The binder covers a mixed surface on a DUF4468 domain-containing protein from Eudoraea: a helical face bearing acidic and hydrophobic side chains, neighbouring strands with several charged residues, and polar loops.

Target sequence: MLKTIIFFYLALMVFTGSAQRQENQKLVLSIYEYVEMLENKSDWDSIVEFQLLNYTSRGAHLSSFFEKDEIQKLSLKASGENTTLEKYFYLKDGKLIYFSEKSYDLPYNEGDEDKVPTRILDYETKCYFDEQRLFQQLEQDELNSNSTEIYLKEMGNSILEDLEHLKAAIIEKY

The binder is a nanobody, with three variable loops (CDR1 to CDR3) on a framework.

Starting sequence: DVQLQASGGGSVQAGGSLRLSCVASQNLSSKWRLGWYRQVPGSQRERVALIIRGGANYAGSVEGRFTISRDNAKNSIYLQMNNLKPEDSAVYYCRAQNYDSYWGQGTQVTVSS

Computed backbone of the complex, before any changes:
Amino acid sequence: MLKTIIFFYLALMVFTGSAQRQENQKLVLSIYEYVEMLENKSDWDSIVEFQLLNYTSRGAHLSSFFEKDEIQKLSLKASGENTTLEKYFYLKDGKLIYFSEKSYDLPYNEGDEDKVPTRILDYETKCYFDEQRLFQQLEQDELNSNSTEIYLKEMGNSILEDLEHLKAAIIEKY
Amino acid sequence: DVQLQASGGGSVQAGGSLRLSCVASQNLSSKWRLGWYRQVPGSQRERVALIIRGGANYAGSVEGRFTISRDNAKNSIYLQMNNLKPEDSAVYYCRAQNYDSYWGQGTQVTVSS
Repeated sequence: MLKTIIFFYLALMVFTGSAQRQENQKLVLSIYEYVEMLENKSDWDSIVEFQLLNYTSRGAHLSSFFEKDEIQKLSLKASGENTTLEKYFYLKDGKLIYFSEKSYDLPYNEGDEDKVPTRILDYETKCYFDEQRLFQQLEQDELNSNSTEIYLKEMGNSILEDLEHLKAAIIEKY
Repeated sequence: DVQLQASGGGSVQAGGSLRLSCVASQNLSSKWRLGWYRQVPGSQRERVALIIRGGANYAGSVEGRFTISRDNAKNSIYLQMNNLKPEDSAVYYCRAQNYDSYWGQGTQVTVSS
């Protein structure tokens, strides 16, 4: 009886781990399909765009994409002197499902103001959410397998706080 | 804007230690994402360590050898680097982030075999 209980307990632990992996894979696929649909969409009910003049030294451009009075997609493009930062937020039913961030270096082009700098992608992260919880992060398209549960919770909360800050800025303007 | 000043780089022999420091021009609350990144010329920046409130995360290549920490009273971020390897040679950049991102100017670390 004791060995049977221990065996069942161990088997349950293994089964639960496998179920969690399958659930995460299903969530990632569902998120990918929804984000791809939003990326292919061109008939938005409205697009709200404005500059955040005090966000950085060179400003930031905020774009919000609406369907039926709800934000579906939000993009932020911030420029610094030597870098640019792009943030993308994708929402379903008013909840964040996917976030990505890209950081680019701008090569210095001394004395040639007419030459457009070639951007070099320097860093990229992709974050997948379920019910306001970050459950998977890719960095440079590789799974961040060294992440702890505490790390993912704090990273996810920080991204959600950023989103709420930007949503408040949109509401105040419009 | 936040200005970040990185320091503590240098040349060491393999197996040695270095401590990098990064001082912010203003107080960074516990909610800021604070990190260290490194870059070898011609490559993308690699995140080495990140600290968010009570959570720290490390690149697999430095796990167990590097420790990120912060001192809010000194507006400072640290990276303790132990058991250094030649592969750790790079320019190290500190980063502080909320809804925007600020980078330090970098500090060179060179590890000779």

Residues are numbered sequentially along each chain, not by an antibody scheme. Every structure here, like every gain, loss or tie in binding, is a computational estimate rather than a measurement. Each mutant is built on and compared with the baseline, the best design so far, and all substitutions are in the binder.

## Mutant 1

Is the R33H, G55S, Y102W mutant predicted to bind more strongly than the starting design?

Result: No, far more weakly. In CDR1, Arg33 forms a salt bridge with target Asp162 and a hydrogen bond with Ser158, which a shorter, mostly neutral histidine may not sustain. Binder Gly55 and Tyr102 only graze the target. The mutant cannot be placed reliably, and no single substitution can be blamed.

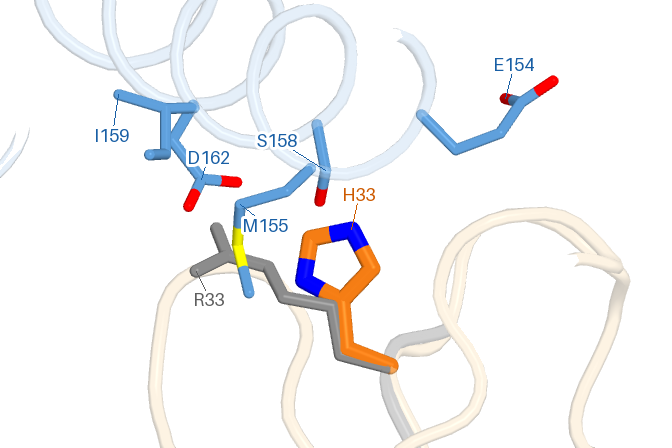
R33H overlaid on the baseline pose near target Ser158 and Asp162, with the old side chain gray, the new one orange and target residues blue. These views use one predicted model apiece and draw its polar contacts as dashes; the text counts only contacts that most of the models share.

## Mutant 2

If the baseline acquires Q97Y, which way is binding expected to move?

Result: Probably nowhere; it stays about flat. In CDR3, Gln97 hydrogen-bonds to target Glu101. Tyrosine bonds to target Asp122 instead, with the binder in a different pose, so one polar contact may simply replace another. The baseline keeps Gln97.

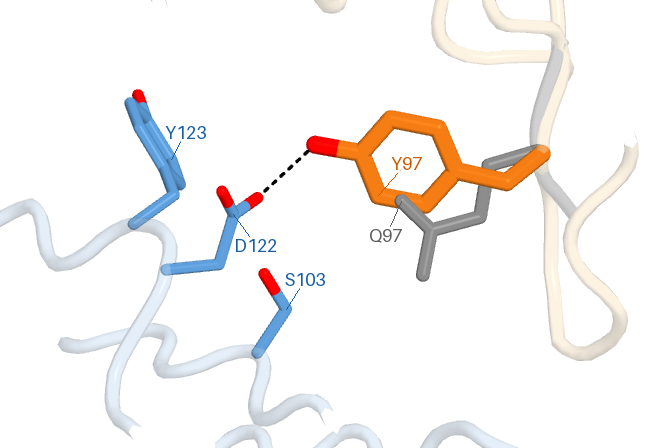
Q97Y in the mutant's pose, beside target Ser103, Asp122 and Tyr123.

## Mutant 3

In your opinion, do I52W, N98D and Y99K push the predicted affinity up or down?

Result: Down. Binder Tyr99 rests against target Tyr55, Asp162 and His165, whereas lysine keeps only Tyr55. Position 98 loses its backbone hydrogen bond to target Lys87, and the bulky Trp52 in CDR2 retains target Met155 but not Glu154. The pose also changes, so any of these losses could contribute.

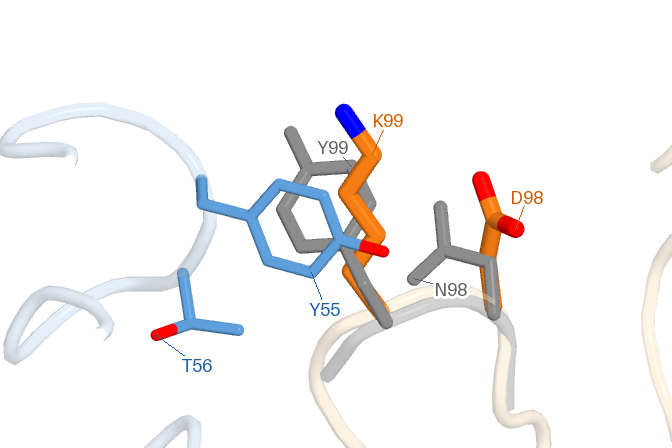
Y99K and N98D in the mutant's pose, near target Tyr55 and Thr56.

## Mutant 4

Which direction does the computed affinity move with R95K?

Result: Nowhere much; it stays put. Arg95 in CDR3 pairs with target Glu101, while lysine pairs with target Asp105 and Asp122 in a shifted pose. Other contacts come and go, with binder Arg33 losing its salt bridge. These acidic strands seem to offer a positive charge alternative partners. Arg95 stays.

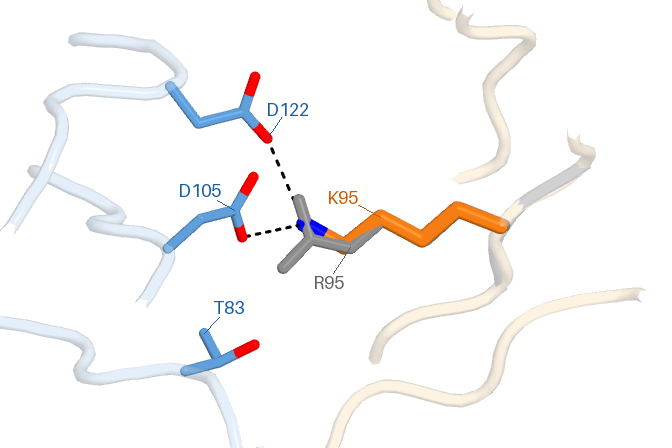
R95K in the mutant's pose, with target Thr83, Asp105 and Asp122.

## Mutant 5

Is the D100Y mutant a stronger predicted binder than the baseline?

Result: No, weaker. Asp100 in CDR3 lies against Thr56 in a target loop. With tyrosine, no dependable binding arrangement emerges. The large ring may fit poorly there, though the contacts cannot establish this.

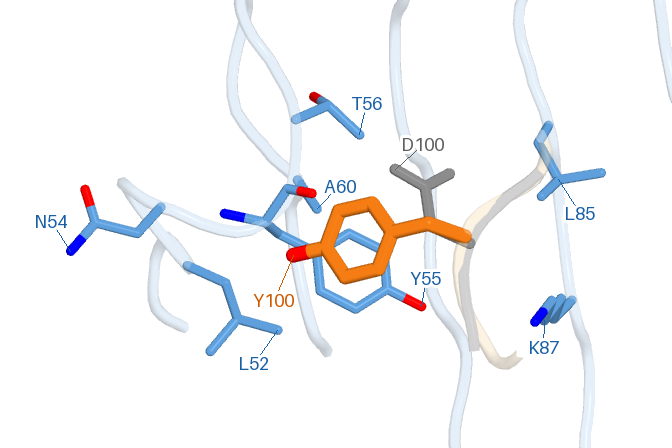
D100Y overlaid on the baseline pose, near target Tyr55, Thr56 and Leu85.

## Mutant 6

Supposing the baseline acquires G54R, where would modelled binding go?

Result: Upward, most likely. Gly54 in CDR2 only brushes target Ile150, whereas arginine reaches Glu154 on the target helix and forms a salt bridge. Matching that acidic patch appears to outweigh losses elsewhere, including salt bridges from binder Arg33 and Arg45. G54R joins the baseline.

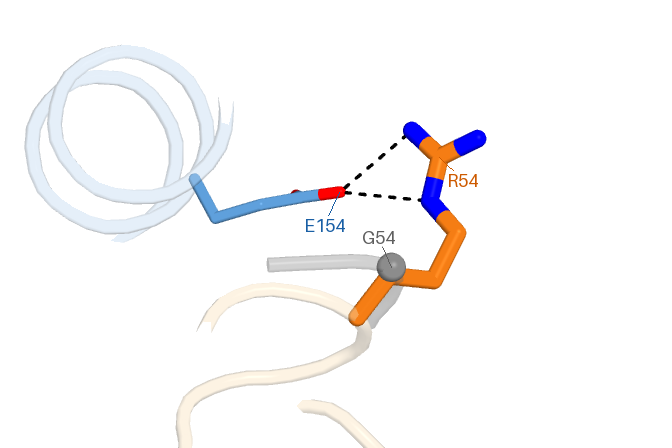
G54R beside target Glu154.

## Mutant 7

Would you expect A56P to push affinity up or down?

Result: Down, and steeply, in the prediction. Ala56 in CDR2 has only marginal contact with target Tyr151, yet the mutant has no reliable placement. Proline restricts the backbone and removes its amide hydrogen, so a distorted loop is a plausible cause.

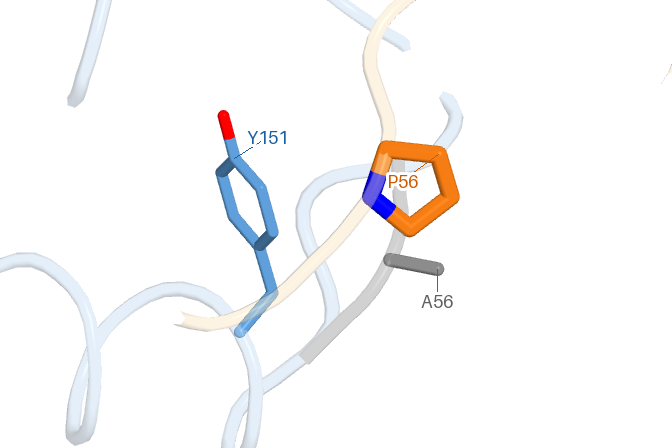
A56P beside target Tyr151.

## Mutant 8

Which way does predicted affinity move with S30D, R54G and N57D?

Result: Far downward. Binder Ser30 has no stable contact, but removing Arg54 removes its salt bridge to target Glu154. In CDR2, Asn57 hydrogen-bonds to target Asn144 and the Asn146 backbone. All three substitutions make the binder more negative, which may disfavor this acidic surface, but the mutant's pose is too uncertain to tell.

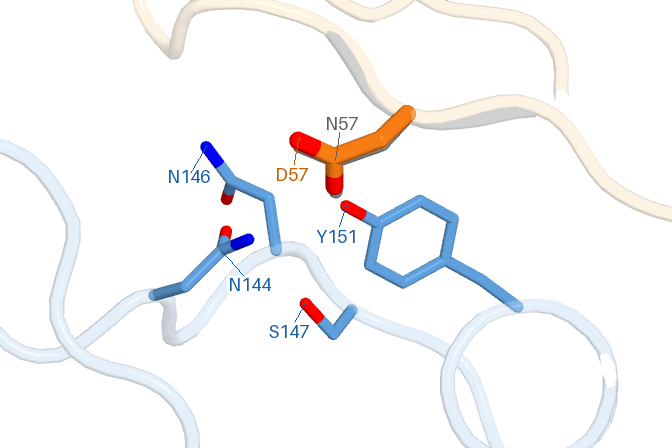
N57D overlaid on the baseline pose, near target Asn144, Asn146, Ser147 and Tyr151.

## Mutant 9

Is the K31Q, R53S, N57D mutant computed to bind more strongly than the baseline?

Result: Yes, more strongly. Binder Asp57 hydrogen-bonds to target Asn144 and Ser147 while staying against Tyr151, and its short carboxylate seems suited to the loop's hydrogen-bond donors. Binder Ser53 gives up arginine's salt bridges to target Glu154 and Glu161, and Gln31 in CDR1 makes no lasting contact. The credit cannot be apportioned, and all three substitutions carry forward.

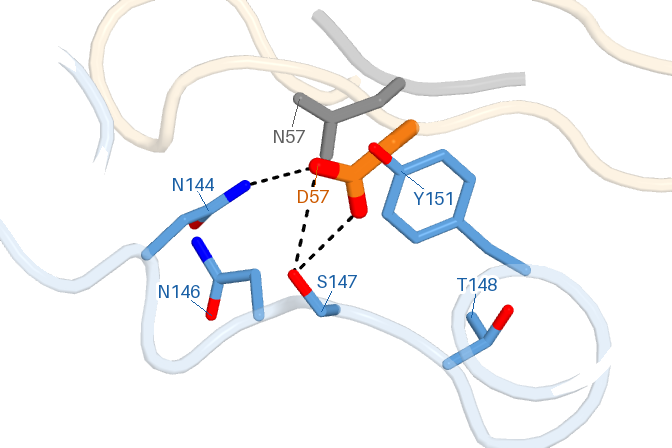
N57D among target Asn144, Ser147 and Tyr151.

## Mutant 10

If the baseline takes on I52L, S53N and D57E, which way would predicted binding move?

Result: Most likely downward, by a wide margin. The longer Glu57 of the binder loses the hydrogen bonds to target Asn144 and Ser147 and approaches target Glu139, suggesting charge repulsion. Binder Leu52 and Asn53 still contact the helix, but the pose shifts and their share is unresolved.

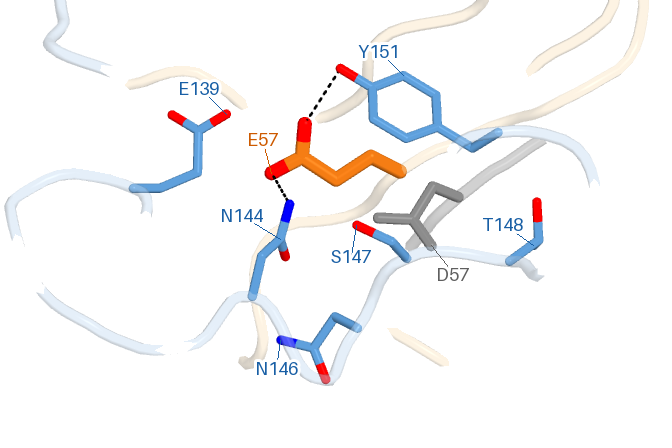
D57E with target Glu139, Asn144, Ser147 and Tyr151.

## Mutant 11

What is your view: does S53R raise or lower the modelled affinity?

Result: It lowers it. Like serine, binder Arg53 lies against target Glu154, and it adds a salt bridge to target Glu161. However, the pose shifts, and framework residues Tyr37 and Gln44 lose contact with target Tyr123 and Gln140. An attractive local pairing may cost more elsewhere than it gains.

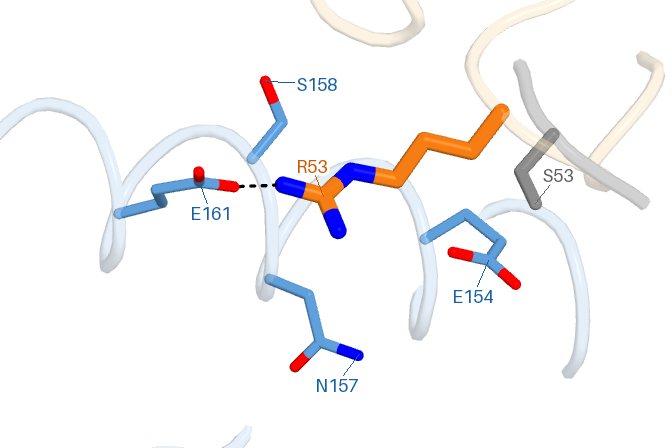
S53R near target Glu154, Asn157, Ser158 and Glu161.

## Mutant 12

Where does the computed affinity go with R54K, Y99W and S101Y?

Result: Downward. In CDR3, Trp99 keeps tyrosine's packing partners but loses a backbone hydrogen bond to target Lys87, while Tyr101 meets target Leu85 as serine does. Binder Arg54 only skims the helix in this baseline, and lysine bonds through its backbone to target Glu154. The larger rings find no new partners and some framework contacts disappear, but the cause remains unclear.

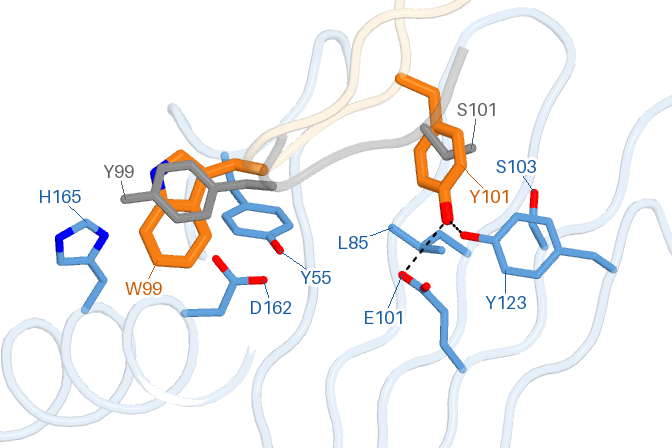
Y99W and S101Y with target Tyr55, Leu85, Asp162 and His165.

## Mutant 13

Is the S53R, G55A, N98R mutant a stronger predicted binder than the baseline?

Result: Yes, stronger. Binder Ala55 nestles against target Ile150, Tyr151 and Glu154, which glycine hardly reaches. Binder Arg53 bridges to target Glu154 and Glu161, while position 98 remains at the fringe of target Lys87. Since S53R alone is unfavorable, the gain appears to need at least one companion, plausibly alanine with its added methyl group. All three enter the baseline.

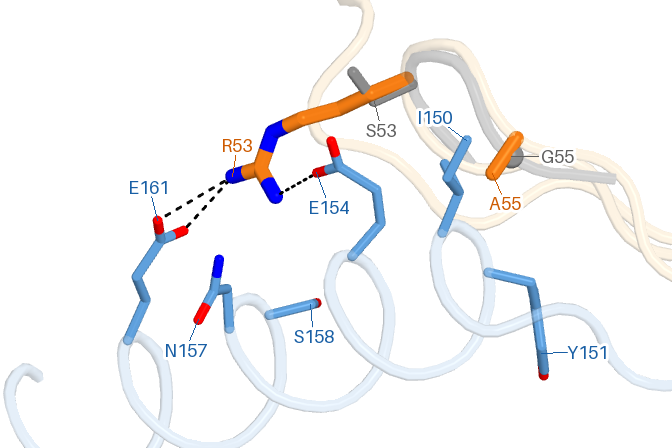
G55A and S53R with target Ile150, Tyr151, Glu154 and Glu161.

## Mutant 14

Were the baseline to acquire R54P, how would computed binding change?

Result: It would most likely fall sharply. Binder Arg54 has only glancing contact with target Glu154 here, so losing that contact explains little. The mutant finds no convincing pose, suggesting that, as at position 56, CDR2 tolerates proline's rigid backbone poorly at this point.

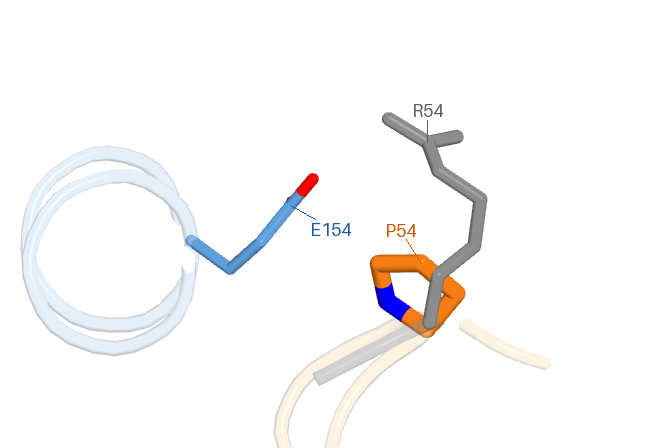
R54P overlaid on the baseline pose, beside target Glu154.

## Mutant 15

Do you think L50N, A59Y and S101G push predicted affinity up or down?

Result: Far down. Binder Leu50 sits against target Tyr151, binder Ser101 against target Leu85, and binder Ala59 just reaches target Asn144. The mutant cannot be positioned with confidence. Lost hydrophobic contact, added bulk in CDR2 and a more flexible CDR3 are all possible causes.

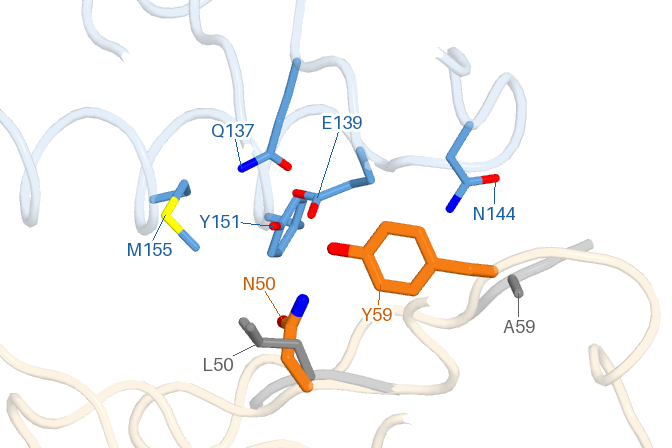
L50N and A59Y overlaid on the baseline pose, near target Asn144, Tyr151 and Met155.

## Mutant 16

Which direction does modelled affinity take with D57P, D100M and S101L?

Result: Neither; it stays about level. Binder Pro57 keeps contact with target Tyr151 but loses aspartate's hydrogen bonds. In CDR3, Met100 extends beyond target Thr56 to Thr83 and Leu85, and binder Leu101 retains serine's contact with that leucine. Added nonpolar contact may offset the polar losses. The baseline is unchanged.

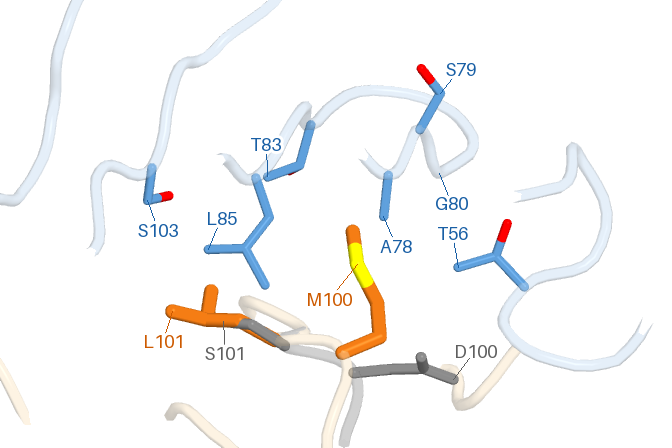
D100M and S101L near target Thr56, Thr83 and Leu85.

## Mutant 17

Is the D57L, Q97K, D100I mutant expected to bind more strongly than the baseline?

Result: No, much more weakly. Leucine's side chain cannot reproduce binder Asp57's hydrogen bonds to target Asn144 and Ser147. The other substitutions alter the CDR3 residues that meet target Glu101 and Thr56. Without a trustworthy pose or separate mutants, the effects cannot be untangled.

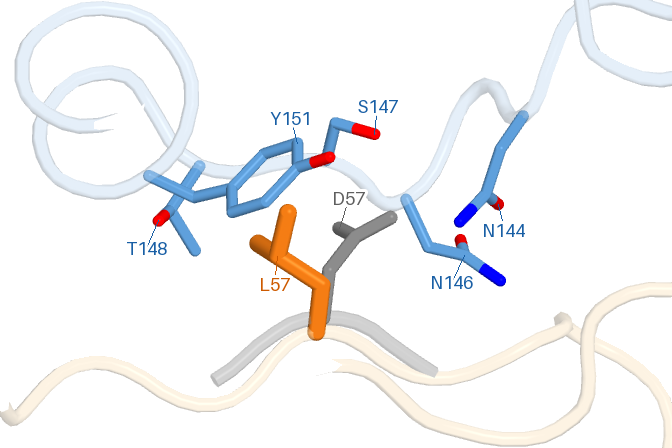
D57L overlaid on the baseline pose, near target Asn144, Ser147 and Tyr151.

## Mutant 18

If the baseline acquires R54G, D57N and R98N, which way would predicted binding go?

Result: Downward, most likely. All three restore starting residues. Binder Asn57 stays against target Tyr151 but lacks the hydrogen bonds to the target loop, binder Gly54 makes no consistent contact, and position 98 remains peripheral. The pose shifts and framework Tyr37 and Arg45 lose contacts, so the cost may be spread across the interface.

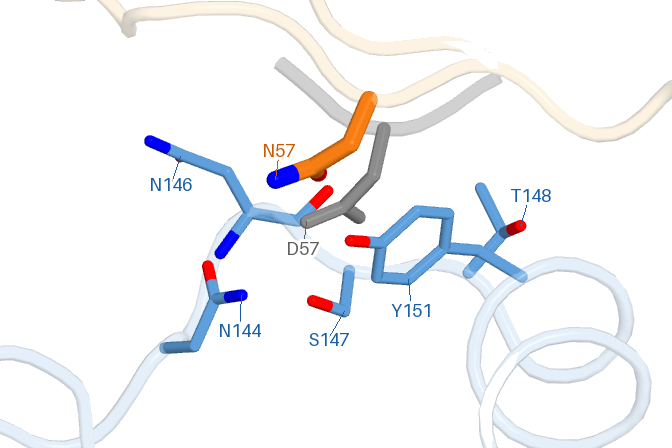
D57N among target Asn144, Ser147 and Tyr151.

## The best design

Mutant 13 is the best overall, with far better predicted binding than the start and a confidently modelled interface. It carries K31Q, G54R, G55A, N57D and N98R, with position 53 back at its original arginine.

Final sequence: DVQLQASGGGSVQAGGSLRLSCVASQNLSSQWRLGWYRQVPGSQRERVALIIRRAADYAGSVEGRFTISRDNAKNSIYLQMNNLKPEDSAVYYCRAQRYDSYWGQGTQVTVSS

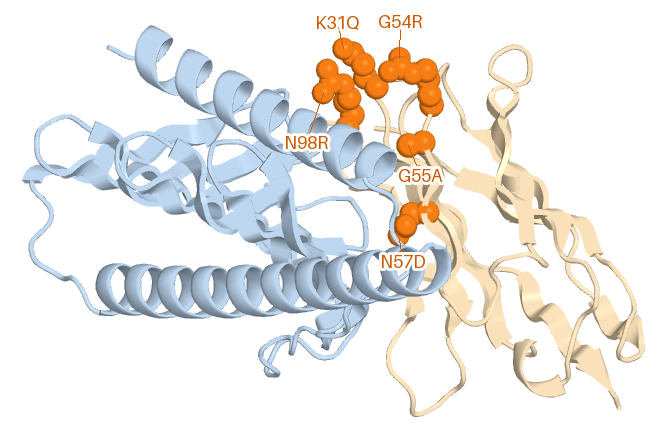
The final complex, with the target pale blue, the binder pale orange and side chains that differ from the start as orange spheres.

## What this target wants

The predictions favor positive side chains facing the target's acids: binder Arg33 at Glu101, Arg47 at Glu139, and Arg53 at Glu154 and Glu161. Context matters, since Arg53 is unfavorable when restored alone. Binder Arg54 gives the only gain isolated to one substitution, although its salt bridge does not persist in the final design.

Around target Tyr151, the favored CDR2 has hydrophobic Leu50 and Ile52, a small alanine at 55, and a short hydrogen-bond acceptor, aspartate, at 57 for target Asn144 and Ser147. In CDR3, Tyr99 spans target Tyr55, Asp162 and His165, while framework Tyr37, Arg45 and Trp103 gather around target Tyr123. Lysine at binder position 95 and tyrosine at 97 appear tolerated without benefit.

The predictions disfavor proline at binder positions 54 and 56 and tyrosine at 100. Less certainly, because these changes come with others, they also argue against glutamate or leucine at 57 and against replacing binder Arg33, Leu50 or Tyr99.